# A nanobody against yeast RAM2

The target is protein farnesyltransferase/geranylgeranyltransferase type-1 subunit alpha (RAM2) from Saccharomyces cerevisiae.

Target sequence: MEEYDYSDVKPLPIETDLQDELCRIMYTEDYKRLMGLARALISLNELSPRALQLTAEIIDVAPAFYTIWNYRFNIVRHMMSESEDTVLYLNKELDWLDEVTLNNPKNYQIWSYRQSLLKLHPSPSFKRELPILKLMIDDDSKNYHVWSYRKWCCLFFSDFQHELAYASDLIETDIYNNSAWTHRMFYWVNAKDVISKVELADELQFIMDKIQLVPQNISPWTYLRGFQELFHDRLQWDSKVVDFATTFIGDVLSLPIGSPEDLPEIESSYALEFLAYHWGADPCTRDNAVKAYSLLAIKYDPIRKNLWHHKINNLN

Starting nanobody, numbered sequentially along the chain: EVQLVESGGGLVQAGGSLRLFCAASKFAFKLFAMAWLRQAPGKRREWVATIRSEGSTYYADSVKDRFTISRDNAKNTVSLQMNSLKPEDTAIYFCARDLTTPQDALGTEFKWWGQGTQVTVSS

Modelled complex:
């Protein structure tokens, strides 16, 4: 850890209001000194090695402080422009940022700063990003900010070569991981201009296999619906997916709508929802959709009954 | 900045053993595959062994079954246990960060920062 001399710097005090005063009771004298020095150096627009180190110390204790991240970026941009090896300088900053990320796994400002570094970098590498992305997803597989950053990387580098396999591996590990299902859709939307008939058939089979394993899992049903909506002009799936989804609800649609006690259990309420949505799009099948939504409201998903009644009303 | 500090080298007779040690700091050590490289006088630096972050190990044919690479992510260290040493193993040994992707079965992209540690094997 580098130690710098700030004896020439007059710290600027914090201006206090009543709301900030309560928060400041928790601050040590060391924290007050660091912030006073930071305010002084920012006001002087000092872009120096000691200012860089000061921002690192402040980020260590207050990682959500946007002003310090912006100041650090200005220092890095200035110092790298004076460096004989810009690539080495920015890779050193990424090494520092990796450590900050591991110590602050829930801080989302880190990822915005990281994007800014990659945009500045003369030869950025998606390969360099993969280790931190993998570790952060392994730690919390539903971390929205990490997934958003990975998607940004795919687009920034125009590189999707590993993403289908990666999403598949995560789904195999945890079939309920909606972030992995969402990332699989992101791949199909963005990675290819043309999806072949073989790829579409393989994808349908993948979806159906995962539904068969756990029929009451919302993620693959939502994915199936979304995939049909996005690629409907290239799909001939309608009868196949209807027949498949019907296997999870038994004979419930041929029964009279009565009280919940008179209706059988079904393997998947999401199959019933999928069928209702599918049938609601065609006037010839709207009566089936009305009945399916009615059954959801009465027994199979009554918590959302107002939604199902709304859906029925919109079918008029 | 990144620091990799090698130690544990020395003079040893053929057939002997040494354990090399590498202390890493100022980067997120556990994210990266780590490697040992070596350079004999007048020769190119050559790859010796790699250990991935999850613990998978890979060895050059010349050291396979004689050397064992290991890591301690809690202490930010990587080690190389060298057994059945030969005069051909005489070199400066460097600890390196390996940025090779999992699809590349062998390391092809190394960065090193230390001065290395001398291993001399007498006949």

All structures and outcomes here come from computation, not laboratory measurement.

## CDR1 and CDR3 together

What happens when the binder receives Phe27→His/Thr100→Asp/Glu109→Ala? The mutant ranks far worse than the start and cannot be placed reliably on the target. In the starting binder, Phe27 rests against target Asp95 and makes a backbone hydrogen bond to target Glu99. Glu109 forms a salt bridge with target Lys127, which Thr100 only grazes. Alanine cannot keep that bridge, and histidine is more polar than phenylalanine, so either may contribute.

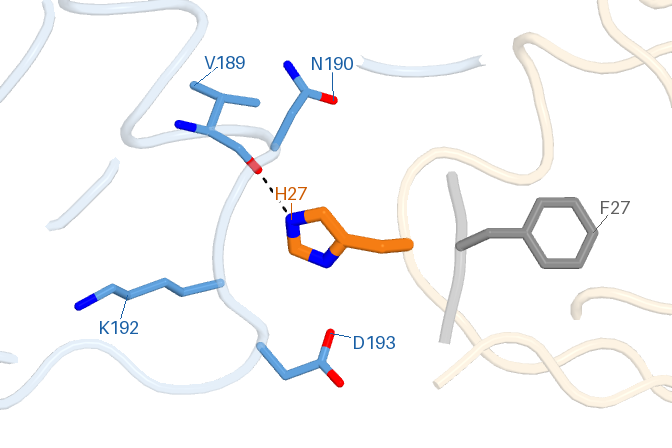
Phe27→His near target Val189, Asn190, Lys192 and Asp193, with the earlier binder overlaid on the new pose, the old side chain gray, the new one orange and target residues blue. Each close-up shows one of several predicted models, with close polar atoms joined by dashes; the text follows the consensus of the predictions, so the two can differ.

How does Phe32→His/Thr100→Tyr/Gln103→His compare with the start? Predicted binding is much weaker, and the pose is uncertain. Before mutation, the binder's Phe32 lies against target Arg128 and its Gln103 against target His162. A smaller, more polar ring may cover the arginine less well, or tyrosine may be too bulky beside target Lys127. This mutant cannot separate those possibilities.

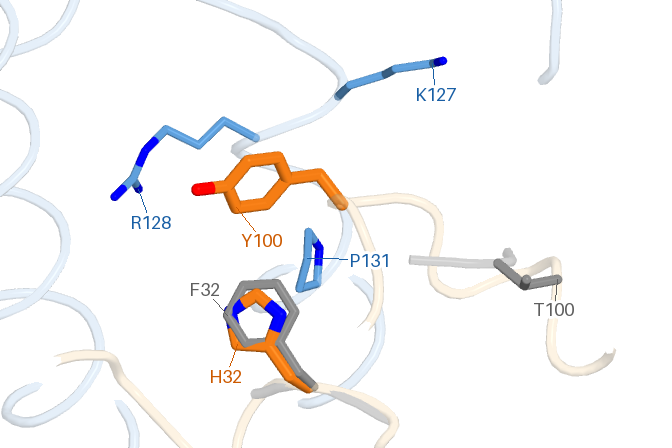
Thr100→Tyr and Phe32→His with target Lys127, Arg128 and Pro131, the earlier binder overlaid on the new pose.

And Phe27→Tyr/Ala28→Asn/Leu99→Glu? The modelled interface deteriorates sharply, leaving no dependable pose, so the start remains the best design so far. Its Ala28 fits against target Asp98 and Glu99, while its Leu99 brushes target Lys127. Asparagine may suit the first spot poorly, and the hydroxyl added at position 27 may lack room near target Asp95. Any attraction between the new glutamate and the lysine fails to save the combination.

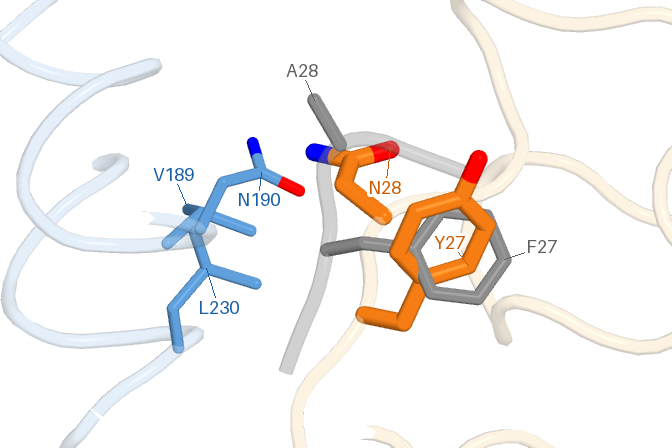
Ala28→Asn and Phe27→Tyr with target Val189, Asn190 and Leu230, the earlier binder overlaid on the new pose.

## CDR1 and the helices it faces

What does Ala28→Val/Leu31→Ile/Phe32→Trp/Trp112→Tyr do? Computed binding goes up, and all four mutations carry forward. Val28 keeps alanine's contacts with target Asp98 and Glu99 and also reaches target Leu102, which binder residues 30 and 31 now release. Ile31 still sits against target Asp98, Pro131, Ile132 and Leu135. Trp32 extends from target Arg128 onto Pro131, and Tyr112 skims target Leu88 and Asn91, where tryptophan had no lasting contact. A closer fit of nonpolar surfaces is a reasonable explanation, though no single mutation can take the credit.

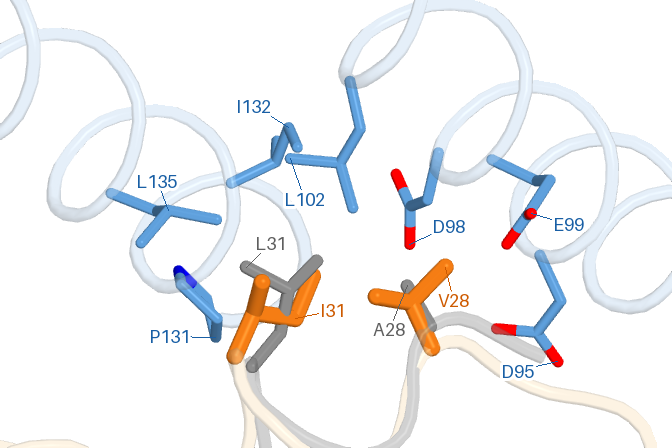
Leu31→Ile and Ala28→Val among target Asp95, Asp98, Glu99, Leu102, Pro131, Ile132 and Leu135.

On this new background, what follows from Trp32→Gln alone? It is predicted to weaken binding greatly, and no trustworthy pose emerges. Tryptophan offers a broad, flat face to target Arg128 and Pro131, and both arginine and proline commonly stack against aromatic rings. A flexible amide probably cannot replace that surface.

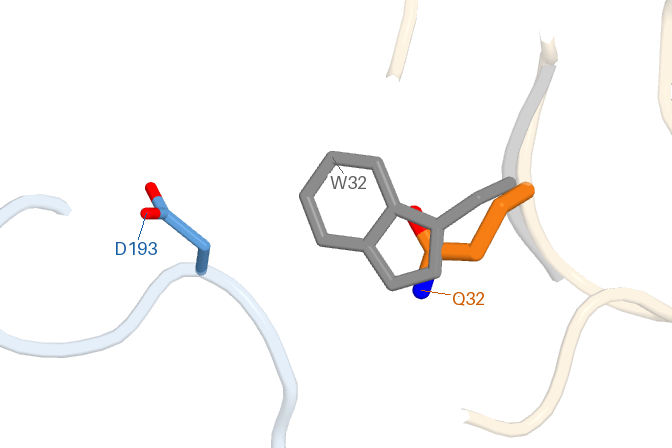
Trp32→Gln with target Asp193, the earlier binder overlaid on the new pose.

What about another aromatic residue, Trp32→Tyr? This mutant also ranks far worse. Tyr32 touches target Pro131 and hydrogen bonds to target Asp98 and Arg128, while the binder's Leu99 gains contacts with target Lys127 and Arg128. However, the ring no longer lies against the arginine, and binder Ile31, Thr101 and Gln103 lose their packing against target Asp98, Lys127 and His162, respectively. The added hydrogen bonds apparently do not repay the lost fit, so Trp32 stays.

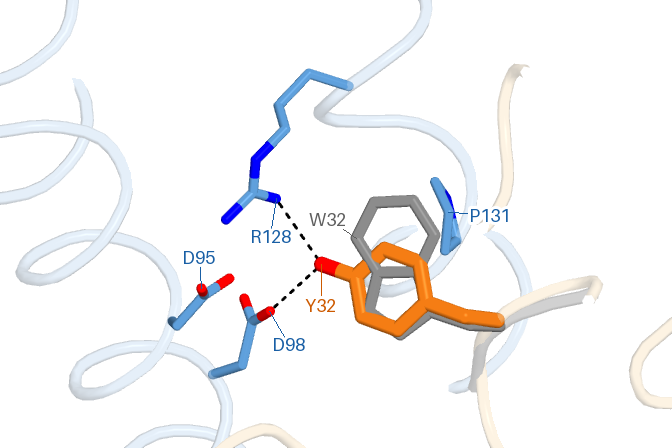
Trp32→Tyr beside target Asp95, Asp98, Arg128 and Pro131.

With Trp32 in place, how does Phe27→Tyr/Val28→Ala/Ile31→Leu/Tyr112→Trp fare? Computed binding drops steeply, and the binder's placement becomes uncertain. Three mutations restore starting residues, including the alanine that fell short of target Leu102. The other adds a hydroxyl to the ring beside target Asp95. Both mutants containing Tyr27 fare badly, which casts suspicion on it without isolating it. Trp32 evidently does not guarantee a good result on its own.

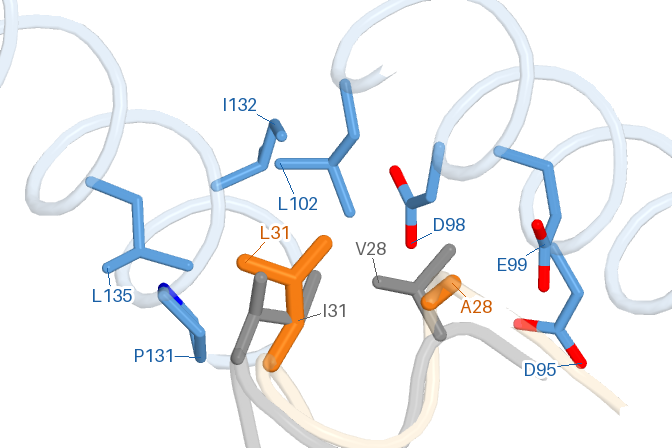
Ile31→Leu and Val28→Ala among target Asp95, Asp98, Glu99, Leu102, Pro131, Ile132 and Leu135.

## Around target Arg128, His162 and Asp98

What is the effect of removing a positive charge with Lys111→Gln? The modelled interface improves, making this the best design so far. The lysine had no persistent partner, whereas Gln111 lightly touches target Asn91 and Arg128, and the binder's Leu99 settles against target Lys127. Such modest contacts explain little by themselves. Less repulsion near the target's basic residues may be part of the answer.

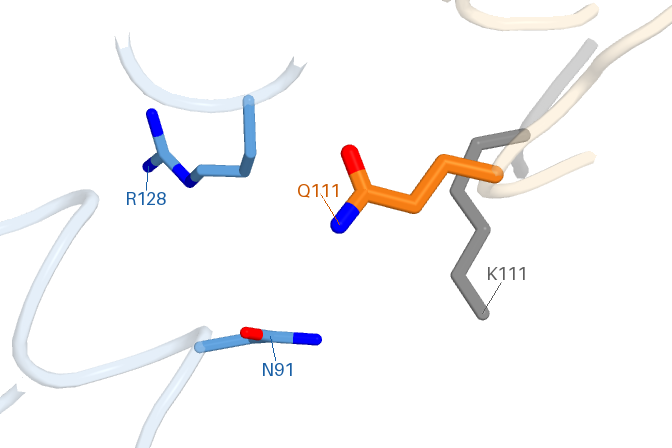
Lys111→Gln beside target Asn91 and Arg128.

Where does Gln103→His rank when made alone? Predicted binding is essentially unchanged, and Gln103 is retained. Either side chain leans on target His162, and histidine finds no further partner. This suggests that the earlier triple mutant containing His103 suffered mainly from its other mutations, although the background differs.

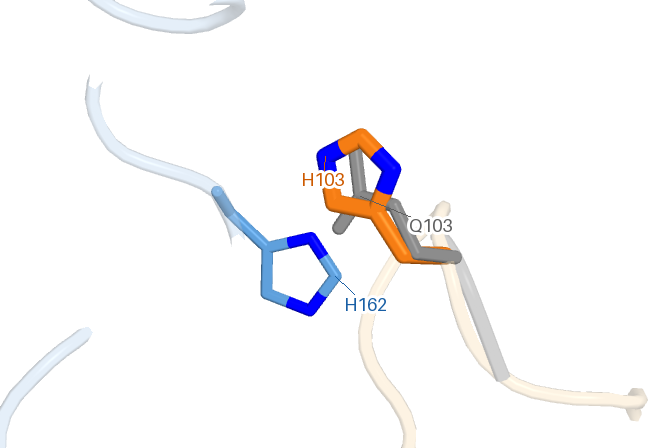
Gln103→His beside target His162.

How does the interface respond to Val28→Asp? Predicted binding is far weaker, with no reliable pose, so valine stays. It sits against target Asp98, Glu99 and Leu102. Aspartate is similar in size, but would bring a negative charge beside the acidic residues and take nonpolar surface away from the leucine. Repulsion and the cost of burying a charge are likely causes.

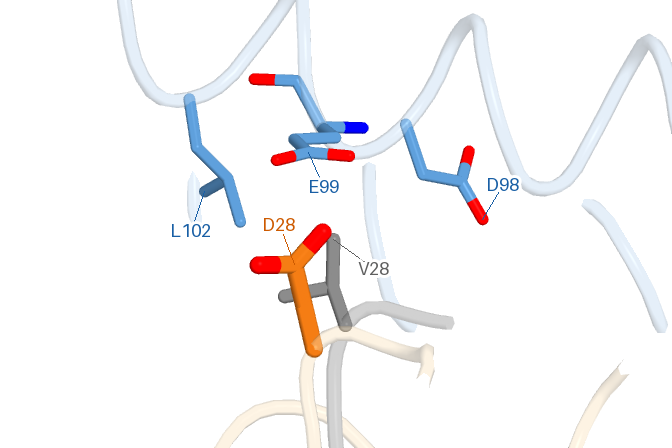
Val28→Asp beside target Asp98, Glu99 and Leu102.

## CDR3 and its neighbors on the target

What comes of Gln103→Tyr? This mutation is predicted to strengthen binding and is carried forward. Tyr103 keeps the contact with target His162, extends along a helix over target Ala165, Tyr166 and Asp169, and hydrogen bonds to that aspartate. The binder's Asp104 gains a hydrogen bond to target His162, while its Leu99 and Thr101 ease away from target Lys127. A large ring tipped with a hydroxyl seems to reach a surface that glutamine and histidine miss.

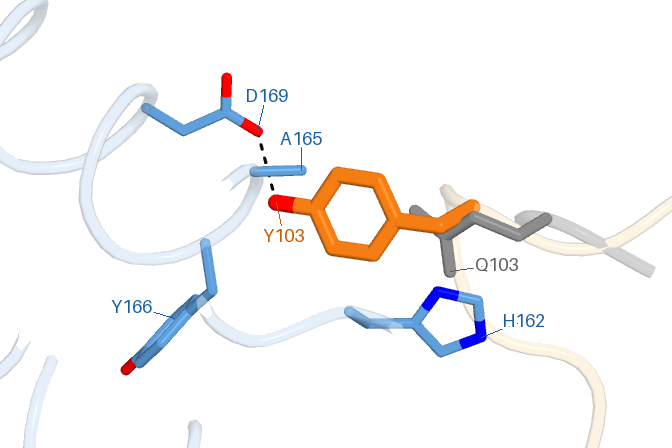
Gln103→Tyr with target His162, Ala165, Tyr166 and Asp169.

What should we expect from Leu99→Gln/Tyr103→Met/Glu109→Trp/Tyr112→Met? The mutant ranks far below the best design so far. Met103 holds none of tyrosine's contacts, and Trp109 merely grazes target Lys127, where glutamate made a salt bridge. Gln99 and Met112 remain marginal, like their predecessors. Elsewhere, binder Val28 and Ile31 lose some packing, and Asp104 loses its hydrogen bond. New hydrogen bonds from the binder's N-terminal residues to target Lys92 and Asp95 do not compensate. Positions 103 and 109 are the likeliest sources of the loss, though neither is isolated.

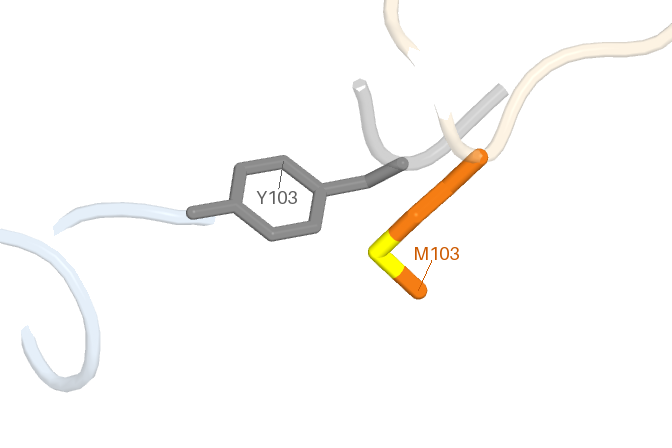
Tyr103→Met, with the earlier binder overlaid on the new pose.

What if CDR3 gains an acid through Thr101→Asp? Computed binding goes down, and the mutation is dropped. Threonine only skims target Leu130 and His162, whereas aspartate lies against target Lys127 and hydrogen bonds to His162. Binder Leu99 and Tyr112 also gain contacts. Yet the binder's Tyr103 loses its packing against target Ala165, Tyr166 and Asp169. The loop appears to trade a valuable fit for less useful contacts.

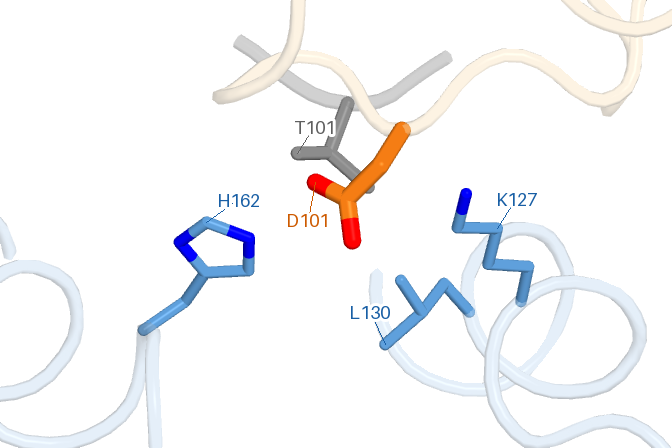
Thr101→Asp with target Lys127, Leu130 and His162.

## CDR1 and the base of CDR3

How does Val28→Tyr/Trp32→Glu/Arg97→Tyr compare? The modelled interface deteriorates severely, and no pose can be trusted. Tyrosine may crowd valine's place beside target Asp98, Glu99 and Leu102. Glutamate could attract target Arg128, but lacks the ring that covers it and Pro131. Replacing the binder's Arg97 removes a like charge near target Arg128, but also a salt bridge with target Asp95. Any of these mutations could contribute, and none is kept.

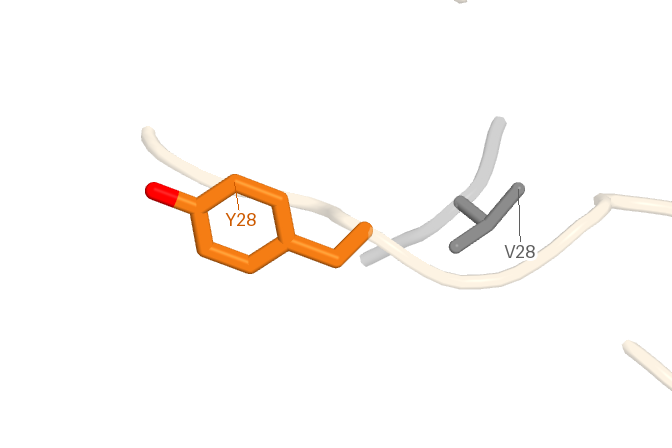
Val28→Tyr, with the earlier binder overlaid on the new pose.

## The whole interface

The best design overall carries Ala28→Val/Leu31→Ile/Phe32→Trp/Gln103→Tyr/Lys111→Gln/Trp112→Tyr. It ranks far better than the start, and its interface is predicted with confidence.

Final sequence: EVQLVESGGGLVQAGGSLRLFCAASKFVFKIWAMAWLRQAPGKRREWVATIRSEGSTYYADSVKDRFTISRDNAKNTVSLQMNSLKPEDTAIYFCARDLTTPYDALGTEFQYWGQGTQVTVSS

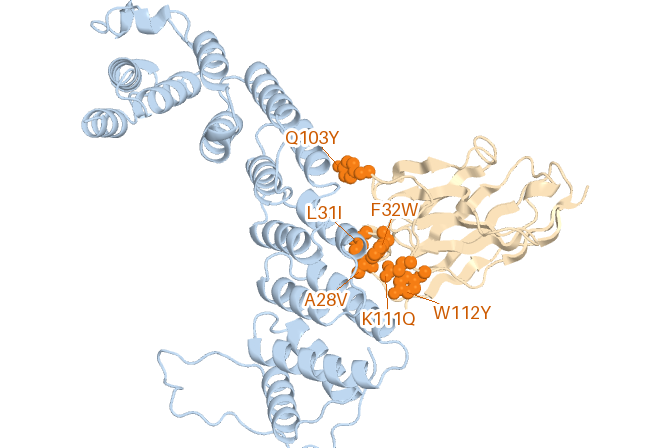
The final complex, with the target pale blue, the binder pale orange and side chains that differ from the start as orange spheres.

So what does this target want from a binder? In CDR1, the predictions favor nonpolar side chains of particular shapes: Phe27 against target Asp95, compact Val28 reaching target Leu102, Ile31 on the patch around target Ile132, and Trp32 across target Arg128 and Pro131. Single mutations support the choices at 28 and 32, while those at 27 and 31 rest on combined changes.

In CDR3, they favor Tyr103 reaching target Asp169 and neutral glutamine over lysine at 111. The preferred model also keeps salt bridges from binder Arg97 to target Asp95, and from binder Asp104 and Glu109 to target Lys127. The predictions argue against an acid at binder position 28, smaller or more polar replacements for Trp32, and added hydrogen bonds that come at the expense of packing by Trp32 or Tyr103.